# Fitting a minibinder to a MazG domain

The target, the putative catalytic core of a Streptomyces MazG NTP pyrophosphohydrolase: MTDHPALSPTPDLWTDIEHLWTWLDTHRPLDGPEALLLRILKLSEEVGEVAEAVIGATGQNPRKGSSHTWEDVQAELCDVVITALVVLRTLTPEAREVLTEHVGRVRERSLGGEGTEPRSGRRPSR

The starting binder, 66 residues long: GKYSERANEVALKIVEELINNPGDSLEDVVLKVAKEYNVDDKEVVETFLYLLVYVPFVKIYKELFI

Co-folded model of the target and the binder:
């Protein structure tokens, strides 16, 4: 992250994702299908870093104690989201539209009733 | 399944390198080991699929046990 060019101070997430993708395309261009797989593999690494941060935040290794904070977990989750969006942009210049339409379908399913029914003993979501 | 025993050996070598060299980037280690073992395009996909499972484990293992 610290070696990336300075990001524009724009409020638009997709402008920032485009800048990050463009930087990767310029400095680490894809050669062949295995290059795309490496970008997807990076996503798997970021998920592992989320797990690492959770282990540290909950003190699961007694020798280390609380080696991480919940702010560290938030940062790793942000990295997962960013990496996923860059990979999606690698697959399609229409990444924004693809994700927006997909989120709409998920929202429609959830608000259509399935996601509002609580399990026993829990309050329903409002 | 579809995965060769050799692809698993390559993936495990990459895992070993990542554990022993925590400052090295994932991409650099994968490319280095794949070149060293002359992994072809078909084998690289199989190796990649093993790595999807193993790479998160490296991060967990490091924090939990090291």
């Amino acid at each position: 992250m610290t070696d990336h060019p300075a990001l524009s101070p724009t409020p638009d997430l997709w402008t920032d994702i485009e800048h990050l993708w463009t930087w990767l395309d310029t400095h680490r261009p894809l050669d062949g299908p295995e290059a795309l797989l490496l970008r997807i593999l990076k996503l798997s690494e970021e998920v592992g870093e989320v797990a690492e941060a959770v282990i540290g935040a909950t003190g699961q290794n007694p020798r280390k104690g609380s080696s991480h904070t919940w702010e560290d977990v938030q940062a790793e989750l942000c990295d997962v989201v960013i990496t996923a969006l860059v990979v999606l942009r690698t697959l399609t210049p229409e990444a924004r539209e693809v994700l927006t339409e997909h989120v709409g379908r998920v929202r429609e399913r959830s608000l259509g009733g399935e996601g509002t029914e609580p399990r026993s003993g829990r309050r329903p979501s409002r | 399944g579809k995965y060769s025993e050799r692809a698993n050996e390559v993936a495990l070598k990459i895992v070993e390198e990542l554990i022993n060299n925590p400052g090295d980037s994932l991409e650099d280690v994968v490319l280095k080991v794949a070149k060293e073992y002359n992994v072809d395009d078909k084998e690289v996909v199989e190796t990649f699929l093993y790595l999807l499972v193993y790479v998160p484990f490296v991060k967990i293992y490091k924090e939990l046990f090291i």

The site runs along a helical stretch of the target, from hydrophobic L37, L38, I40 and L41, past acidic E45, E49 and E52, to I55 and a loop carrying N61, R63 and K64. The binder lays its third helix along this surface, supported by its second.

Every structure and outcome here comes from a model's predictions, not from measurement. Each trial makes substitutions in the binder and is compared with the best design so far, called the reference.

## 1. What do E27I and F48Y do?

Predicted affinity decreases, and the model cannot place the binder reliably. In the starting design, which remains the reference, E27 forms a salt bridge with target R28, and F48 rests on target L37, I40 and L41. Losing the bridge or burying a hydroxyl could each be costly.

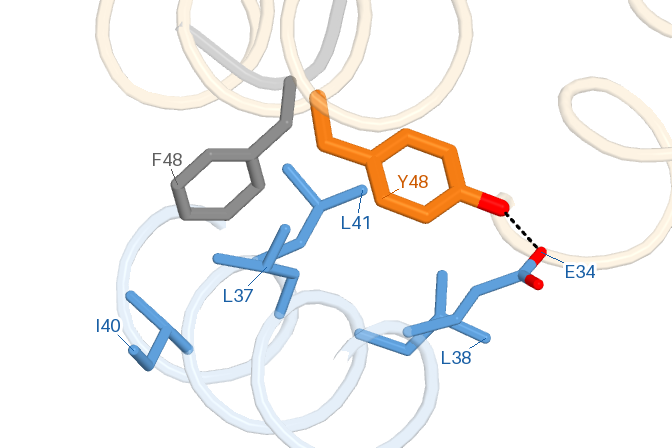
F48Y near target L37, I40 and L41, with the old side chain gray, the new one orange and target residues blue. Dashes in these pictures mark polar contacts in a single prediction; some don't hold up in repeat predictions, and the text doesn't count them.

## 2. How do E27Q, V44R and E63Q fare?

This variant is expected to be a stronger binder and becomes the reference. Binder Q27 trades the bridge to target R28 for contact with target L38, while binder R44 finds no consistent partner. Binder Q63 stays against target E52 and I55, shedding both a like-charge pairing with E52 and a salt bridge to target K64. No single substitution can take the credit.

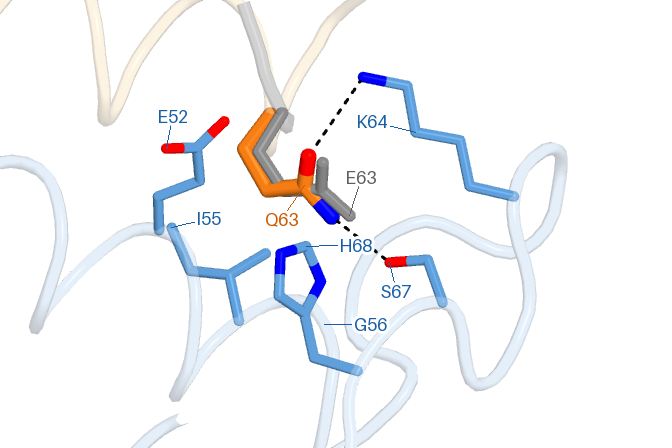
E63Q beside target E52, I55, K64 and S67.

## 3. What about L52R, L64R and I66M?

Together they are predicted to be severely damaging and are discarded. Binder L52 normally sits against target I40 and L41, and binder L64 against target I55, whereas binder I66 only grazes the loop. No dependable complex emerges, plausibly because charged arginines suit those hydrophobic surfaces poorly.

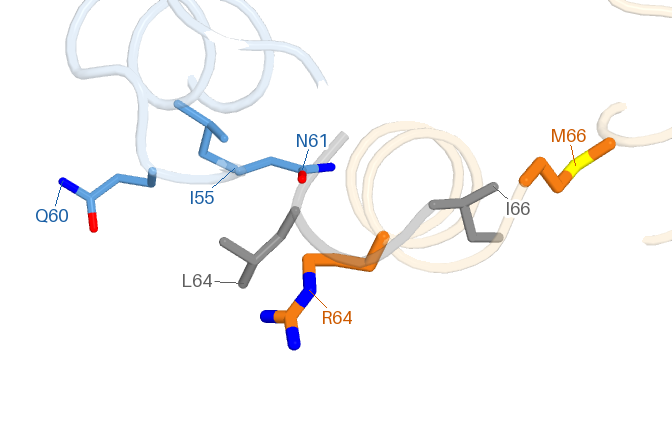
L64R and I66M, overlaid on the reference pose, near target I55, Q60 and N61.

## 4. What follows from K59Y and Q63E?

Predicted affinity increases, and both substitutions enter the reference. Binder K59 forms salt bridges with target E45 and E49. Tyrosine instead hydrogen-bonds to E45 and lies across target G48, reaching E52. Glycine's lack of a side chain may leave room for the ring, although binder E63 also regains its bridge to target K64.

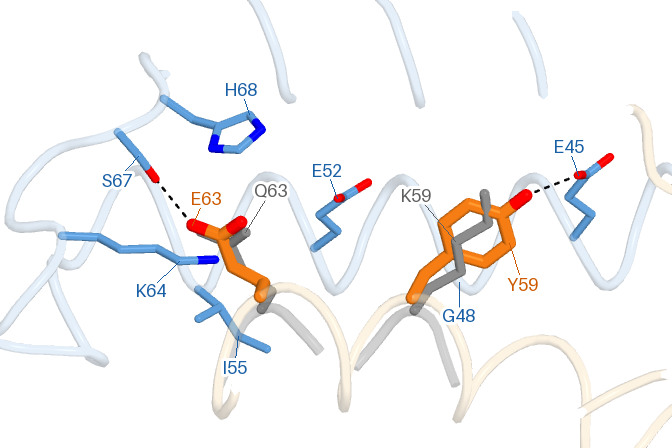
K59Y and Q63E among target E45, G48, E52 and K64.

## 5. Do F48A and L64H change the picture?

The variant is far less likely to bind, by the model, and the reference stands. Alanine removes the ring that covers target L37 and L41, while histidine replaces a leucine touching target I55. Lost hydrophobic packing is a reasonable explanation, but the new complex is too uncertain to inspect.

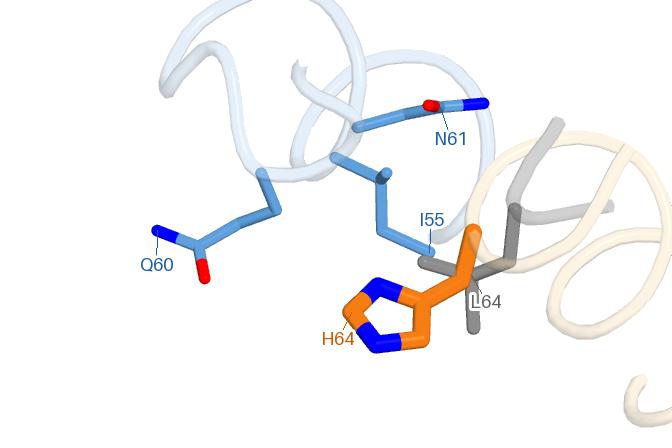
L64H near target I55, Q60 and N61.

## 6. What is the effect of S4T and E63Q?

They are predicted to be tolerated, with no real gain, and are not kept. Binder position 4 makes no lasting target contact with either side chain. Binder Q63 loses the bridge to target K64 but also removes a negative charge beside target E52, effects that may roughly cancel.

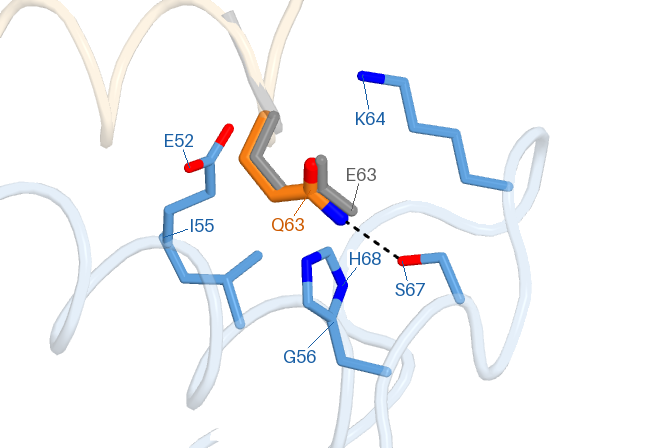
E63Q with target E52, I55, K64 and S67.

## 7. How does F48G combine with E63Q?

Predicted affinity decreases sharply, so neither is retained. The model finds no convincing arrangement. Since E63Q is tolerated in trial 6, suspicion falls on glycine, which offers nothing to target L37 and L41 and tends to loosen helices.

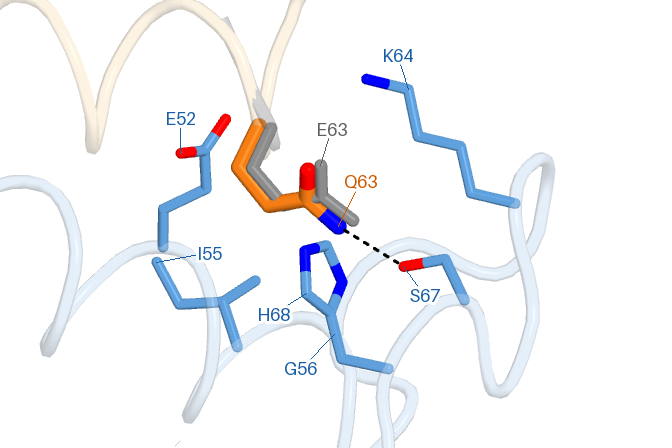
E63Q and the surrounding target residues, including E52, I55 and K64.

## 8. What happens with L52V and P56V?

The result is expected to be a much weaker binder and is set aside. In the reference, L52 meets target I40 and L41, and P56 brushes target S44 and G48. Valine may reach too little at the former position or fit awkwardly at the latter, but there is no trustworthy structure to decide.

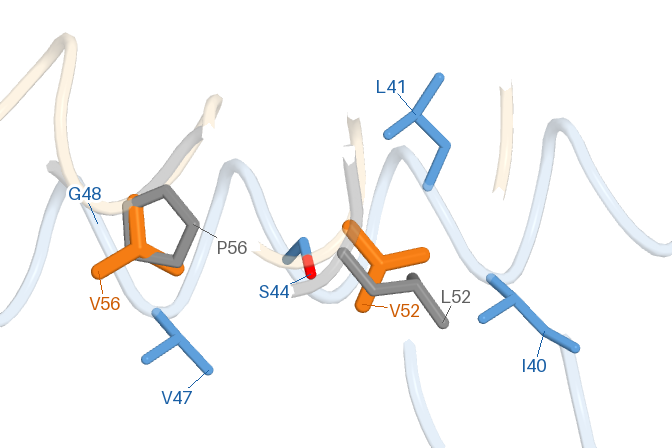
L52V and P56V facing target I40, L41, S44 and G48.

## 9. Where do Q27L, K62Y and F65S lead?

This trio is less likely to bind, by the model, and is dropped. Binder residue 27 shifts from target P29 to L38, binder Y62 keeps the backbone hydrogen bond to target K64, and binder residue 65 stays peripheral. Binder L31 also loses touch with target L30. These modest shifts do not clearly explain the decline.

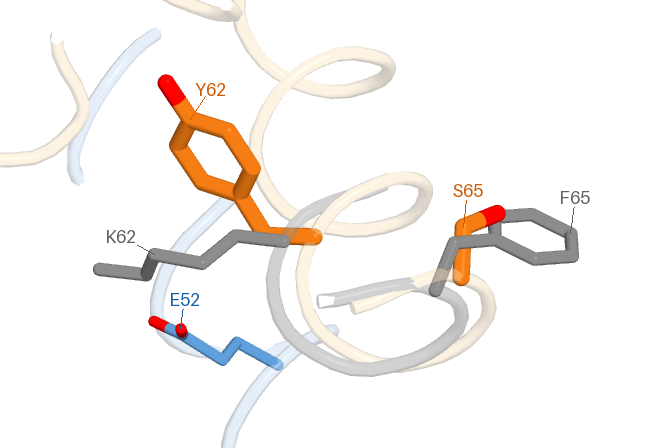
K62Y and F65S shown with target E52.

## 10. What comes of V55L and Y59K?

The pair is predicted to be highly damaging, leaving the reference as it is. Binder V55 and Y59 both lean on target E45, and the variant has no well-defined placement. Earlier references dock with K59, so crowding by the larger leucine may add to the loss of the ring.

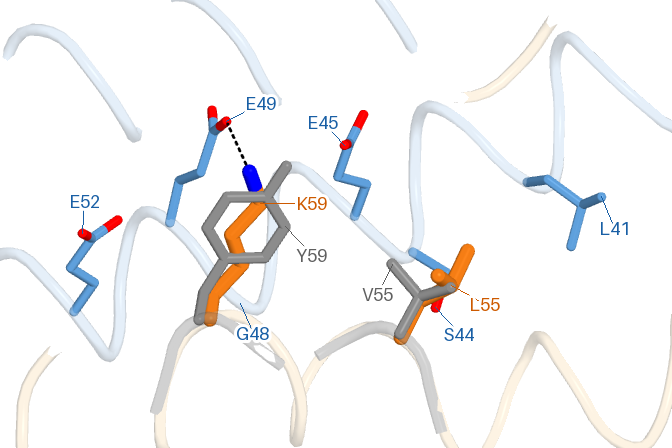
V55L and Y59K opposite target L41, E45, G48 and E49.

## 11. How do L26Y and F48V compare?

Predicted affinity falls steeply, and both are rejected. Binder L26 and F48 normally share target L41, with L26 also touching target E45 and F48 target L37. Tyrosine may be too bulky or valine too short, though the model cannot settle on a complex that would show which.

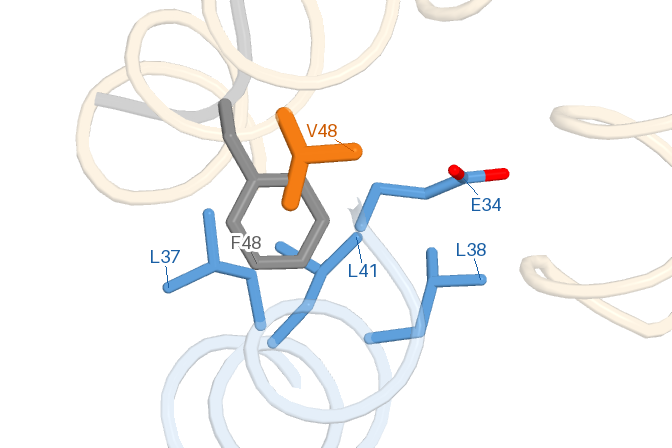
F48V beside target E34, L37, L38 and L41.

## 12. What do F48L and L52I bring?

This design is more likely to bind, by the model, and takes over as the reference. Binder L48 keeps target L37 but exchanges target L41 for E34, while binder I52 preserves the contacts with target I40, L41 and S44. Nearby, binder R44 now reaches target L30, and binder V45 meets target E34 and L37. The reshaped hydrophobic pair may let this end of the helix sit closer.

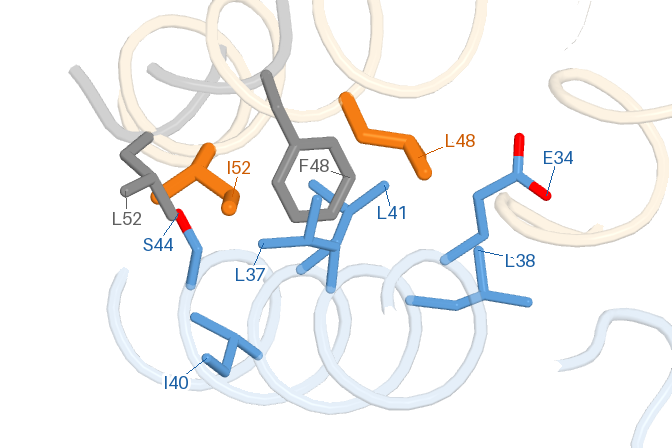
F48L and L52I against target E34, L37, I40 and L41.

## 13. How do A34M, V39A and V45I play out?

They are predicted to be advantageous, and all three carry forward. Binder I45 adds target P33 to the existing contacts with target E34 and L37. Binder M34 only skims target L30, which binder R44 now leaves, and binder A39 has no stable target contact. Isoleucine's extra reach is a plausible contributor, but it is not tested alone.

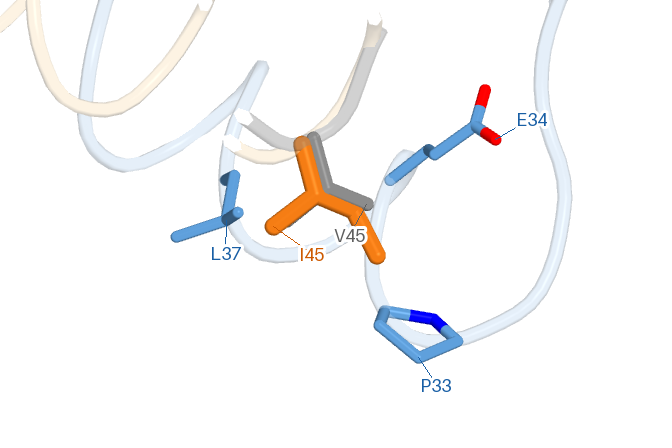
V45I next to target P33, E34 and L37.

## 14. What changes with N21H and I66Q?

Predicted affinity is essentially unchanged, and so is the reference. Binder position 21 lies in a loop and does not engage the target consistently in either form. At the binder's tip, Q66 gives up a backbone hydrogen bond to target R63, suggesting that this bond matters little.

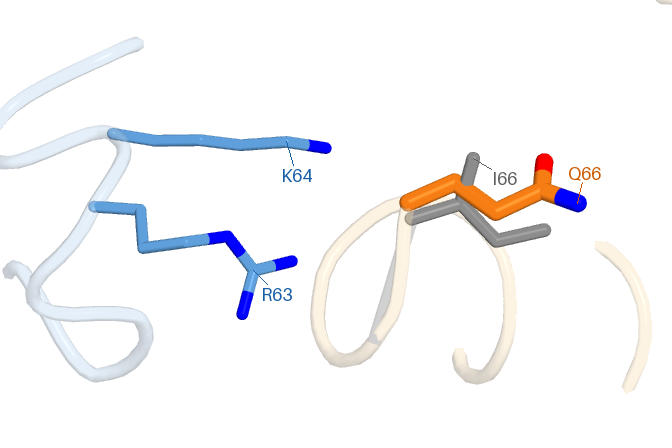
I66Q near target R63 and K64.

## 15. What if K62R accompanies I66Q?

The variant is about as likely to bind, by the model, and is not adopted. Binder R62 and Q66 retain the backbone hydrogen bonds to target K64 and R63, respectively, although binder E63 loses contact with target G56. Bonds through the backbone can survive a change of side chain, which may explain the tolerance.

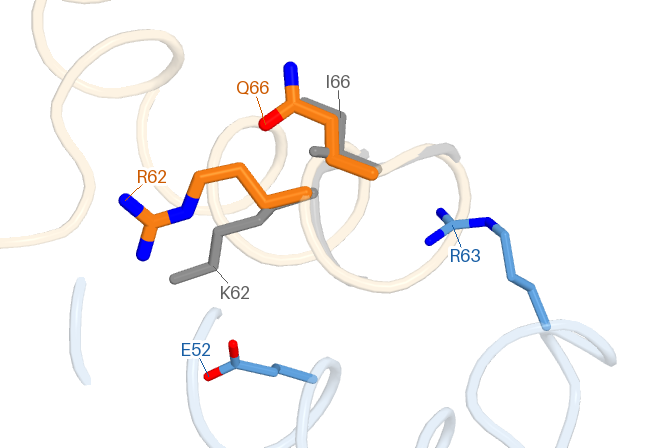
K62R and I66Q with target E52 and R63.

## 16. How does the design respond to L26F and Y59N?

It is expected to be a far weaker binder, so the reference holds. Binder F26 still touches target L41 and E45. Binder N59, however, keeps only target G48, losing tyrosine's hydrogen bond and its packing along target E45, E49 and E52. That points toward position 59 without clearing L26F.

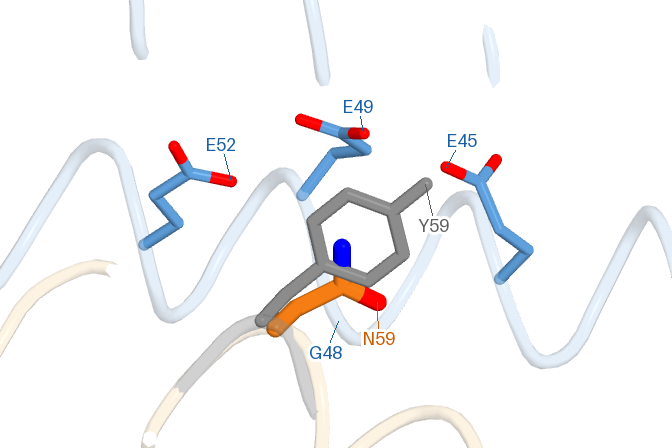
Y59N across from target E45, G48, E49 and E52.

## 17. What results from L31W and I60D?

Predicted affinity drops heavily, and neither substitution is kept. In the reference, L31 lies against target P29 and L30, and I60 against target A51 and I55. The variant cannot be positioned with confidence. Tryptophan may crowd the target loop, while aspartate would bring charge to a hydrophobic patch near target E52.

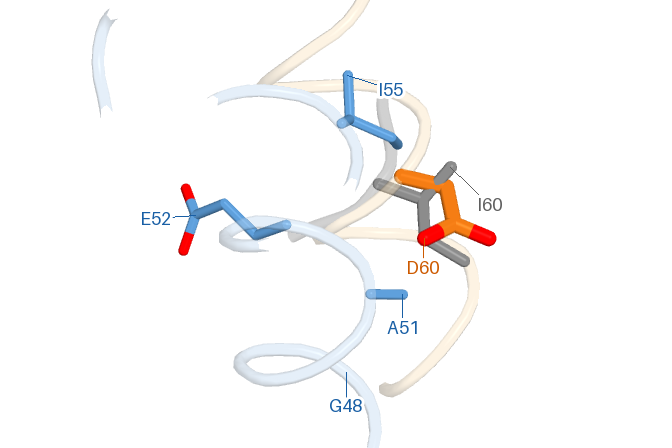
I60D near target G48, A51, E52 and I55.

## What does this target want from a binder?

The best design overall comes from trial 13: GKYSERANEVALKIVEELINNPGDSLQDVVLKVMKEYNADDKERIETLLYLIVYVPFVYIYKELFI

It carries E27Q, A34M, V39A, V44R, V45I, F48L, L52I and K59Y. The model is confident in its interface and rates it far more likely to bind than the start.

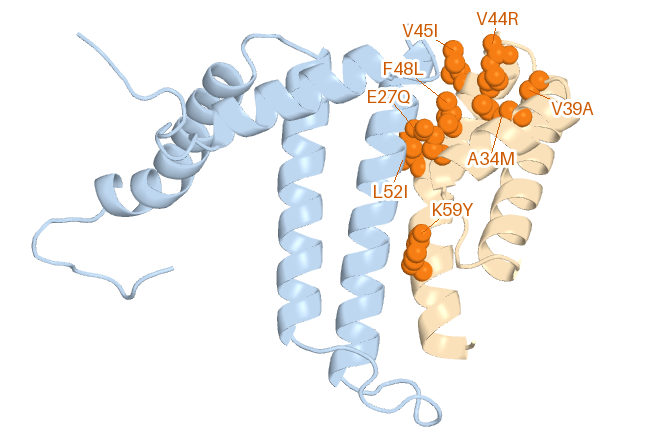
The final complex, with the target pale blue, the binder pale orange and side chains that differ from the start as orange spheres.

The predictions favor a hydrophobic stripe along the binder's third helix. Binder I45, L48 and L49 cover target L37, binder L51, I52 and V55 gather around target L41, and binder I60 and L64 meet target I55. From the second helix, binder L26 and L31 add support. Over the acidic stretch, the favored designs use binder Y59, which both packs and hydrogen-bonds to target E45.

The edges look more forgiving: binder position 63 accepts glutamate or glutamine, 62 lysine or arginine, and 66 isoleucine or glutamine.

The predictions disfavor designs with small side chains or tyrosine at binder position 48, charge at 52, 60 or 64, asparagine at 59, or extra bulk at 26, 31 or 55. Because substitutions always come in groups, these preferences remain inferences. The broad pattern favors hydrophobic side chains sized to fit, rather than simply larger ones.